# Changing a minibinder at the surface of a starch synthase

On starch synthase from Clostridium perfringens, a 71-residue minibinder covers an exposed strand edge and a neighbouring, largely hydrophobic surface bordered by charged residues. The binder's second strand pairs with that edge, its first helix lies across the hydrophobic surface, and its second helix reaches the charged rim.

Target sequence: MIKVLFATSEANPFIKTGGLGDVMGALPKELKRKGIDARVILPKYSAIKGELLDKLNFKKWFMVPVGWRNQYCGVYQCEYDEVIYYLLDSEFYFHRNGLYGEGDDGERFAFFDRAVLETLKEIDWCPDIIHCNDWQTGMIPVLHKLEYSKDPFYKDIKTVTSIHNLLFQGNFSADILPELFGYDYEPVRNGSLEFYGGMSFMKEL

Starting binder: MVTEYLHDPDDDDPDHFYLIVDDDDDTDDGKRRLILRQLIVLFKIIIKALNIDPDDPVIQGKIQEPEDALQ

The two are predicted to dock like this:
Amino acid sequence: MIKVLFATSEANPFIKTGGLGDVMGALPKELKRKGIDARVILPKYSAIKGELLDKLNFKKWFMVPVGWRNQYCGVYQCEYDEVIYYLLDSEFYFHRNGLYGEGDDGERFAFFDRAVLETLKEIDWCPDIIHCNDWQTGMIPVLHKLEYSKDPFYKDIKTVTSIHNLLFQGNFSADILPELFGYDYEPVRNGSLEFYGGMSFMKEL
Amino acid sequence: MVTEYLHDPDDDDPDHFYLIVDDDDDTDDGKRRLILRQLIVLFKIIIKALNIDPDDPVIQGKIQEPEDALQ
């Protein structure tokens, strides 16, 4: 059975601000109907409302390094319309006013992207494909290529990046690499991060 | 419109794919059609990424349904 993980910053029925949330509420269900093991992973925002929270089951927790910080991540799971959802809890990063617009959004989603990859090993479930959505999940392919692909658990994962917001808002400075992930600037200098760092994240359309 | 892109030679991750969603039709029908188009393109990416036979009748049957629904 083909296994696909949709990594996203928003998804119906839990939370949405626009078209991404609508797509992530529909597309995984359609794949599931076609015999694909499609699962969704998103942050457990404080804005997510009560009845859906009652369906969540705590699975595991672990710590995630982000820059100099080491922050809690709790994994919650439920099933909705036959699709498994994972919600990643960090009160420090995701108990905010709304989903986006914080001064530390880069760090918040750097945390999320590493937490997604860590979750897979913690729950002992490896997808064939991670479908990453918009800039918020844009570091998952980078982390996979530069770190996680060396581990046999992750080595055969393929990644897809979908861009739903044409407002090319992935403008991070090259400093995100050393400050949040501990990389040097070499990937930026040689063009390896044309997709990832906002330097040329949005290829000319 | 939904467009698939392969990894270009200057990006050294050949196992990474792009999908660009350019949709300005926010009607209910426009949203429905967008889901169907994404489903089709995603299956094409899956076939290529996992080295599945593109002529496999089971896989082609999964693509045909959303193609038919687009009229």

All structures, and the effects of every sequence change, are computed rather than measured. Each mutant is made from the running best, initially the starting binder.

## L50A

Binder Leu50, in the first helix, rests against target Ile2, Asp128 and Ile129. The L50A mutant is expected to bind less tightly than the running best. Alanine only grazes Ile2, and although neighbouring binder residues pick up contacts, they apparently cannot replace the leucine's packing.

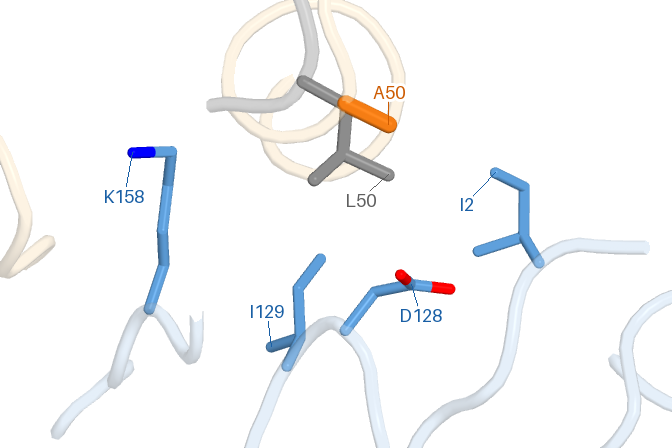
L50A near target Ile2, Asp128, Ile129 and Lys158, with the old side chain gray, the new one orange and target residues blue. The close-ups each come from a single predicted structure, whose polar contacts are dashed; the text follows the consensus of the predictions, so the two can differ.

## L39V

Binder Leu39, in the same helix, touches target Leu27, Glu30, Leu31 and Lys34. Judged against the running best, L39V confers improved predicted binding, and it is carried forward. Valine keeps Leu31 and Lys34, while binder Ile35 takes over Leu27 and Glu30. A smaller side chain may let the helices fit together more comfortably.

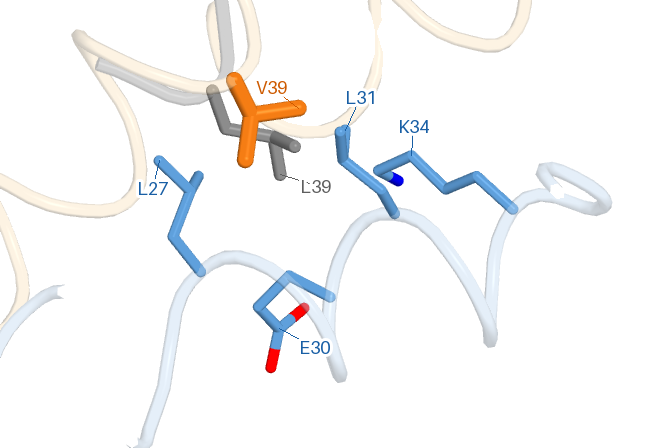
L39V near target Leu27, Glu30, Leu31 and Lys34.

## D8G, V39Q and A49G

Binder loop residue Asp8 forms a salt bridge with target Lys203, Val39 touches target Leu31 and Lys34, and Ala49 meets target Lys158. This mutant's predicted affinity rises far above the running best, and all three changes are carried forward.

The binder shifts. Gln39 lies against target Glu30 and hydrogen-bonds to Lys34, while the glycines make little or no contact. An amide plausibly suits this charged rim, but no single change can be credited.

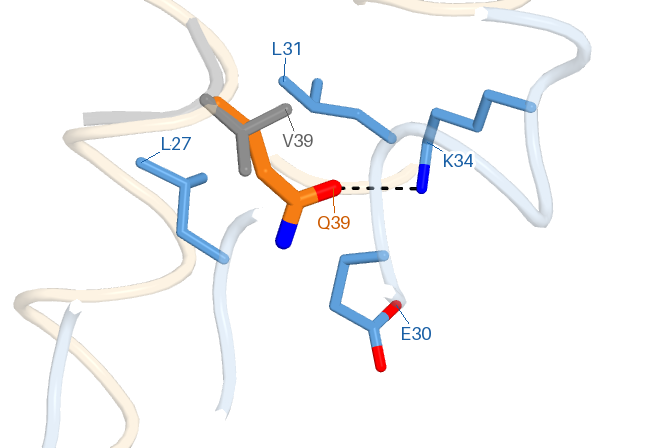
V39Q near target Leu27, Glu30, Leu31 and Lys34, with the old binder overlaid on the new pose.

## G49K

Binder Gly49, in the first helix, only brushes target Lys158. The G49K mutant shows greatly reduced predicted binding. The new lysine lies against Lys158, and the binder shifts, parting its Phe43 from target Leu31. Added bulk or neighbouring positive charges may be responsible.

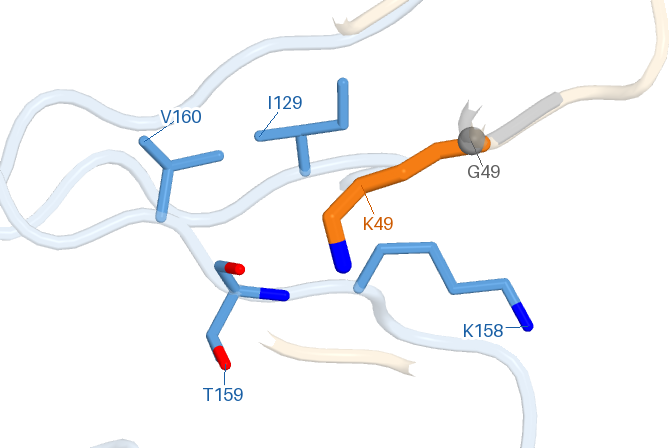
G49K near target Ile129, Lys158, Thr159 and Val160.

## F17E, I20H and D22P

In the binder's second strand, Phe17 covers target Val160, and Ile20 nestles among target Ile163, Leu166, Leu177 and Phe181. Binder Asp22, in the following loop, touches target Leu167. Once these changes are made, the modelled interaction is severely undermined.

Glu17 keeps the backbone hydrogen bonds but loses Val160, His20 retains only Leu166, and Pro22 makes no lasting contact. Putting polar groups against hydrophobic surface is a likely cost, though the changes are not separated.

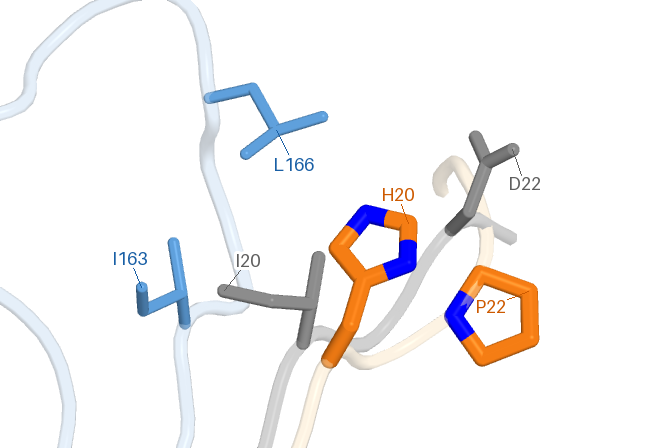
I20H and D22P near target Ile163 and Leu166, with the old binder overlaid on the new pose.

## E65L

Binder Glu65, in the second helix, forms salt bridges with target Arg33 and Lys34. Grafting E65L onto the running best is predicted to loosen its grip sharply. Leucine finds no stable partner and the binder moves, suggesting that charge pairing anchors this helix.

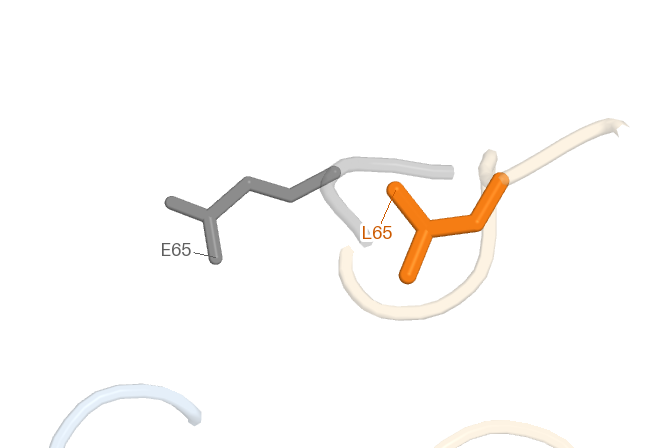
E65L, with the old binder overlaid on the new pose.

## L19I

Binder Leu19 pairs its backbone with target Thr161 and Ile163 and touches Ser162. The L19I mutant is expected to bind less tightly than the running best. Isoleucine keeps those contacts and adds target Val160, so local contacts do not explain the result, although the binder shifts and its Tyr5 leaves target Leu177.

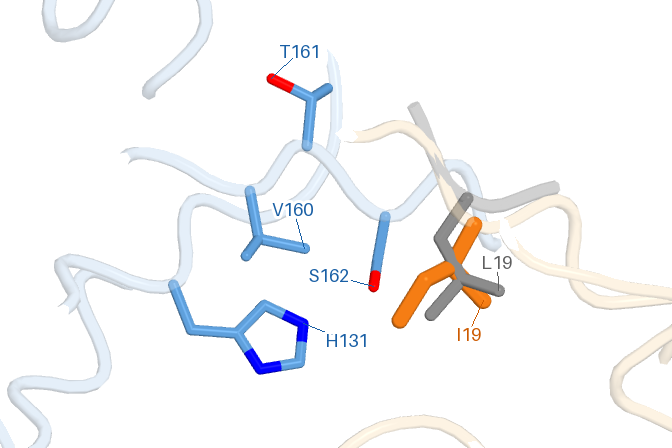
L19I near target His131, Val160, Thr161 and Ser162.

## I59L

Binder Ile59, in the second helix, just reaches target Ile2. Judged against the running best, I59L confers diminished predicted binding. That faint contact disappears, as does the packing of binder Glu65 against target Lys34 and binder Tyr5 against target Leu177. The effect may therefore be indirect.

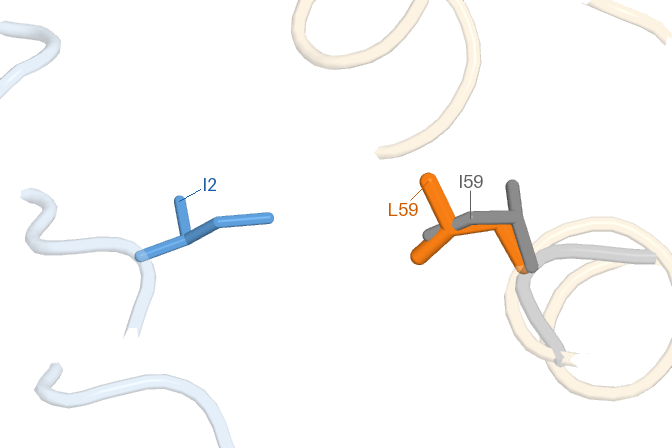
I59L near target Ile2.

## F17M, I35K and I45V

Binder Phe17 in the strand and Ile45 in the first helix both touch target Val160, while binder Ile35 covers target Val23 and Ala26. This mutant's predicted affinity sinks below the running best. Met17 and Val45 still reach Val160, but Lys35 only skims Ala26. Lost hydrophobic cover there is one plausible cause, though the other changes may contribute.

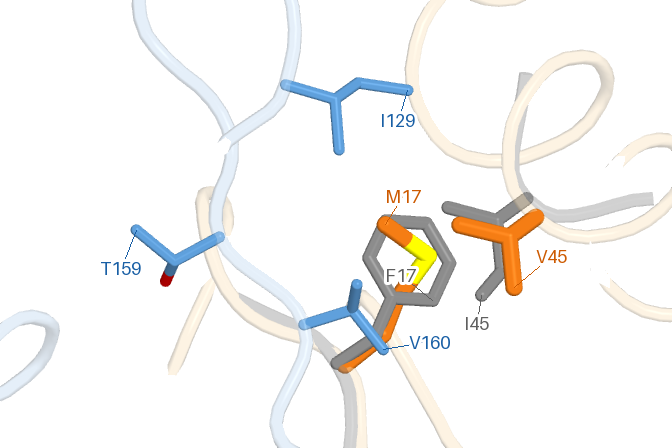
F17M and I45V near target Ile129, Thr159 and Val160.

## H16T, Q39Y and F43A

Binder strand residue His16 touches target Pro141 and Val160 and hydrogen-bonds to Thr159 and Thr161. In the first helix, Gln39 meets target Glu30 and Lys34, and Phe43 covers target Leu31, Lys34 and Ile36. The mutant shows greatly reduced computed binding.

Thr16 keeps only a hydrogen bond to Thr159, Tyr39 trades the bond to Lys34 for packing against target Leu27 and Leu31, and Ala43 loses contact. The losses at several sites probably add up.

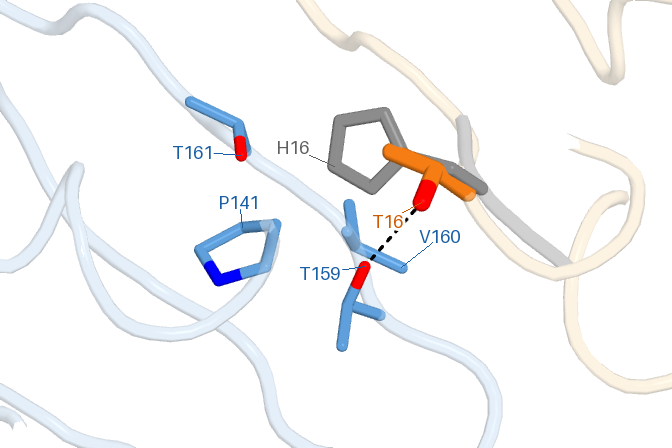
H16T near target Pro141, Thr159, Val160 and Thr161.

## Q39L, G49A and P66D

Binder Gln39 hydrogen-bonds to target Lys34, which Pro66 in the binder's second helix grazes, and Gly49 brushes target Lys158. Once these changes are made, the predicted interaction is much weaker.

Leu39 and Ala49, the starting residues, regain their original packing, and Asp66 forms a salt bridge with Lys34. Extra contacts need not mean a better fit: the reversions may undo the earlier gain, though Asp66 could share the blame.

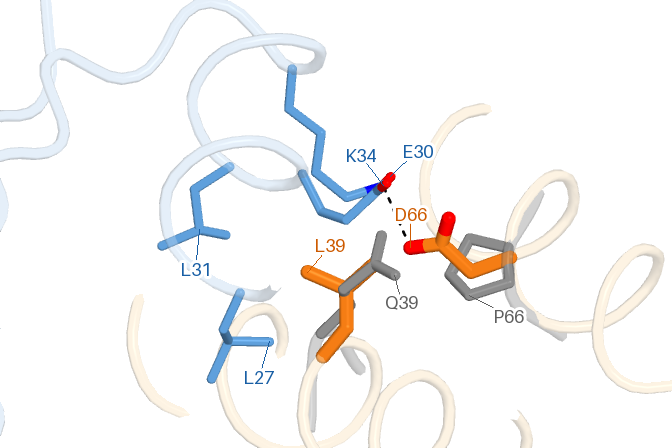
Q39L and P66D near target Leu27, Glu30, Leu31 and Lys34.

## Y5F, F43V and I46W

Tyr5, in the binder's first strand, touches target Leu177. In the first helix, Phe43 covers target Leu31, Lys34 and Ile36, and Ile46 meets target Ile2 and Ile129. Grafting these changes onto the running best loosens its modelled grip.

Phe5 and Val43 lose contact, while Trp46 extends to target Val4, Leu31 and Ile36. Tryptophan seems to fill some of the space Phe43 vacates, without making the combination favorable.

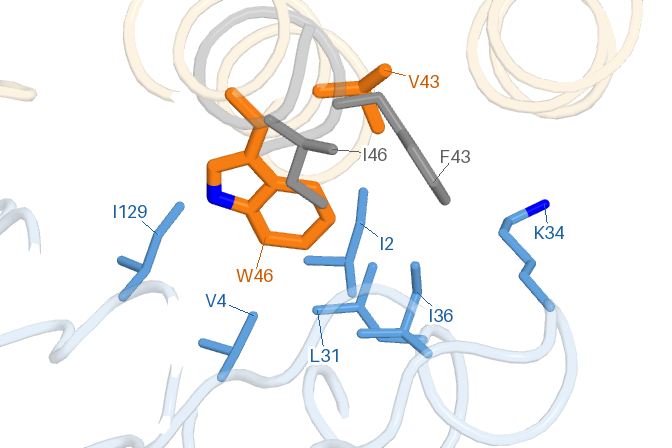
I46W and F43V near target Ile2, Val4, Leu31, Lys34, Ile36 and Ile129.

## D13E

Binder loop residue Asp13 lies against target Lys145. The D13E mutant is expected to bind less tightly than the running best. Glutamate only grazes target Lys158, and binder Asp12 loses its hydrogen bond to Lys145. Since the charge is unchanged, the extra length probably disturbs the loop's fit.

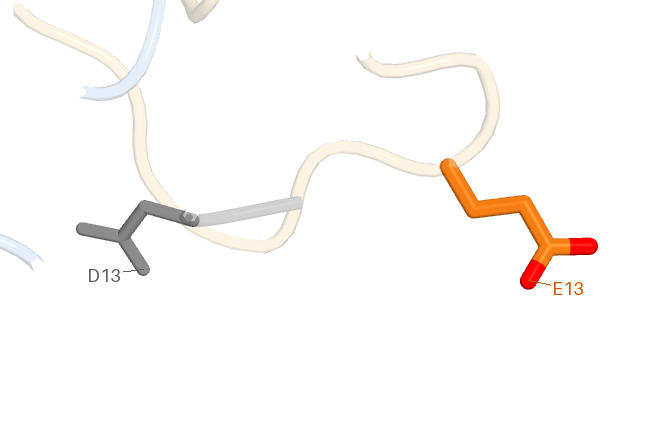
D13E, with the old binder overlaid on the new pose.

## H7F, D15Q and H16A

Binder His7, in the first strand, has no lasting target contact. Loop residue Asp15 forms a salt bridge with target Lys158, and His16 hydrogen-bonds to target Thr159 and Thr161. Judged against the running best, these changes confer diminished predicted binding.

Phe7 gains target Phe181, Gln15 exchanges the salt bridge for hydrogen bonds to the target backbone at Lys155 and Ile157, and Ala16 scarcely reaches Thr159. The gains apparently fail to offset the losses.

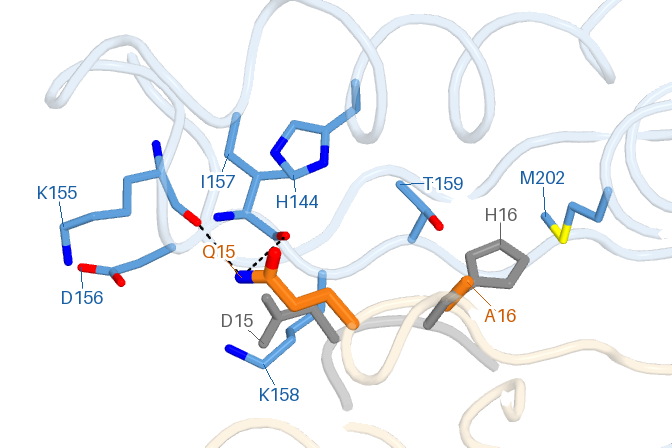
D15Q and H16A near target Lys155, Ile157, Lys158 and Thr159.

## D10L

Binder Asp10 sits in a loop without a stable target partner. The D10L mutant's predicted affinity stays about level with the running best, which is retained. Leucine also finds no partner, which probably explains the tolerance.

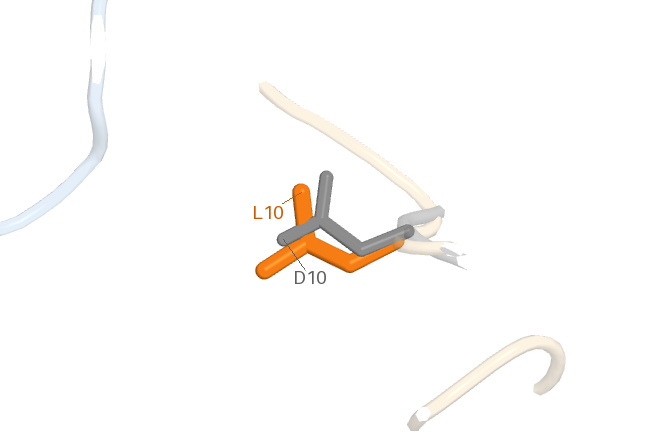
D10L, with the old binder overlaid on the new pose.

## The design with D8G, L39Q and A49G

The best design overall carries D8G, L39Q and A49G. Its interface is confidently modelled, and it is predicted to bind far better than the start.

Final binder: MVTEYLHGPDDDDPDHFYLIVDDDDDTDDGKRRLILRQQIVLFKIIIKGLNIDPDDPVIQGKIQEPEDALQ

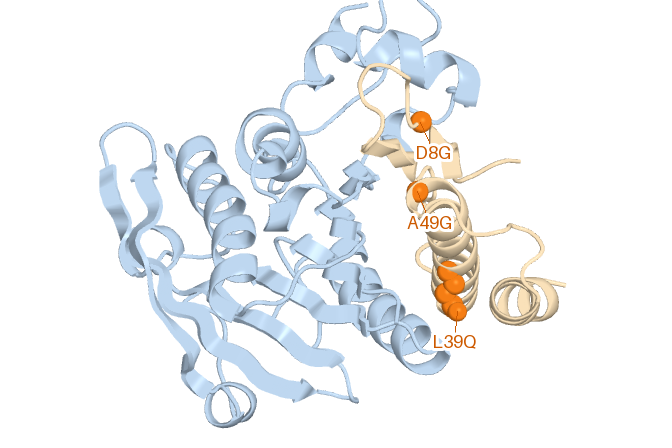
The final complex, with the target pale blue, the binder pale orange and side chains that differ from the start as orange spheres.

The predictions favor a binder whose residues 15 to 21 pair with the target strand from Thr159 to Ile163. His16 supplies a hydrogen-bonding ring, and Phe17, Leu19 and Ile20 supply hydrophobic side chains. Along the first helix, nonpolar residues at 35, 43, 46 and 50 cover the target's hydrophobic surface, best combined with polar Gln39 and tiny Gly49. Acidic residues at binder positions 13, 15 and 65 suit the target's basic rim.

The predictions argue against lysine at 49, shortening Leu50, replacing Glu65 with leucine, and combinations that shrink His16 or Phe43 or make Ile20 or Ile35 polar. Even the conservative changes D13E, L19I and I59L carry a predicted cost, so side-chain shape appears to matter alongside charge and hydrophobicity.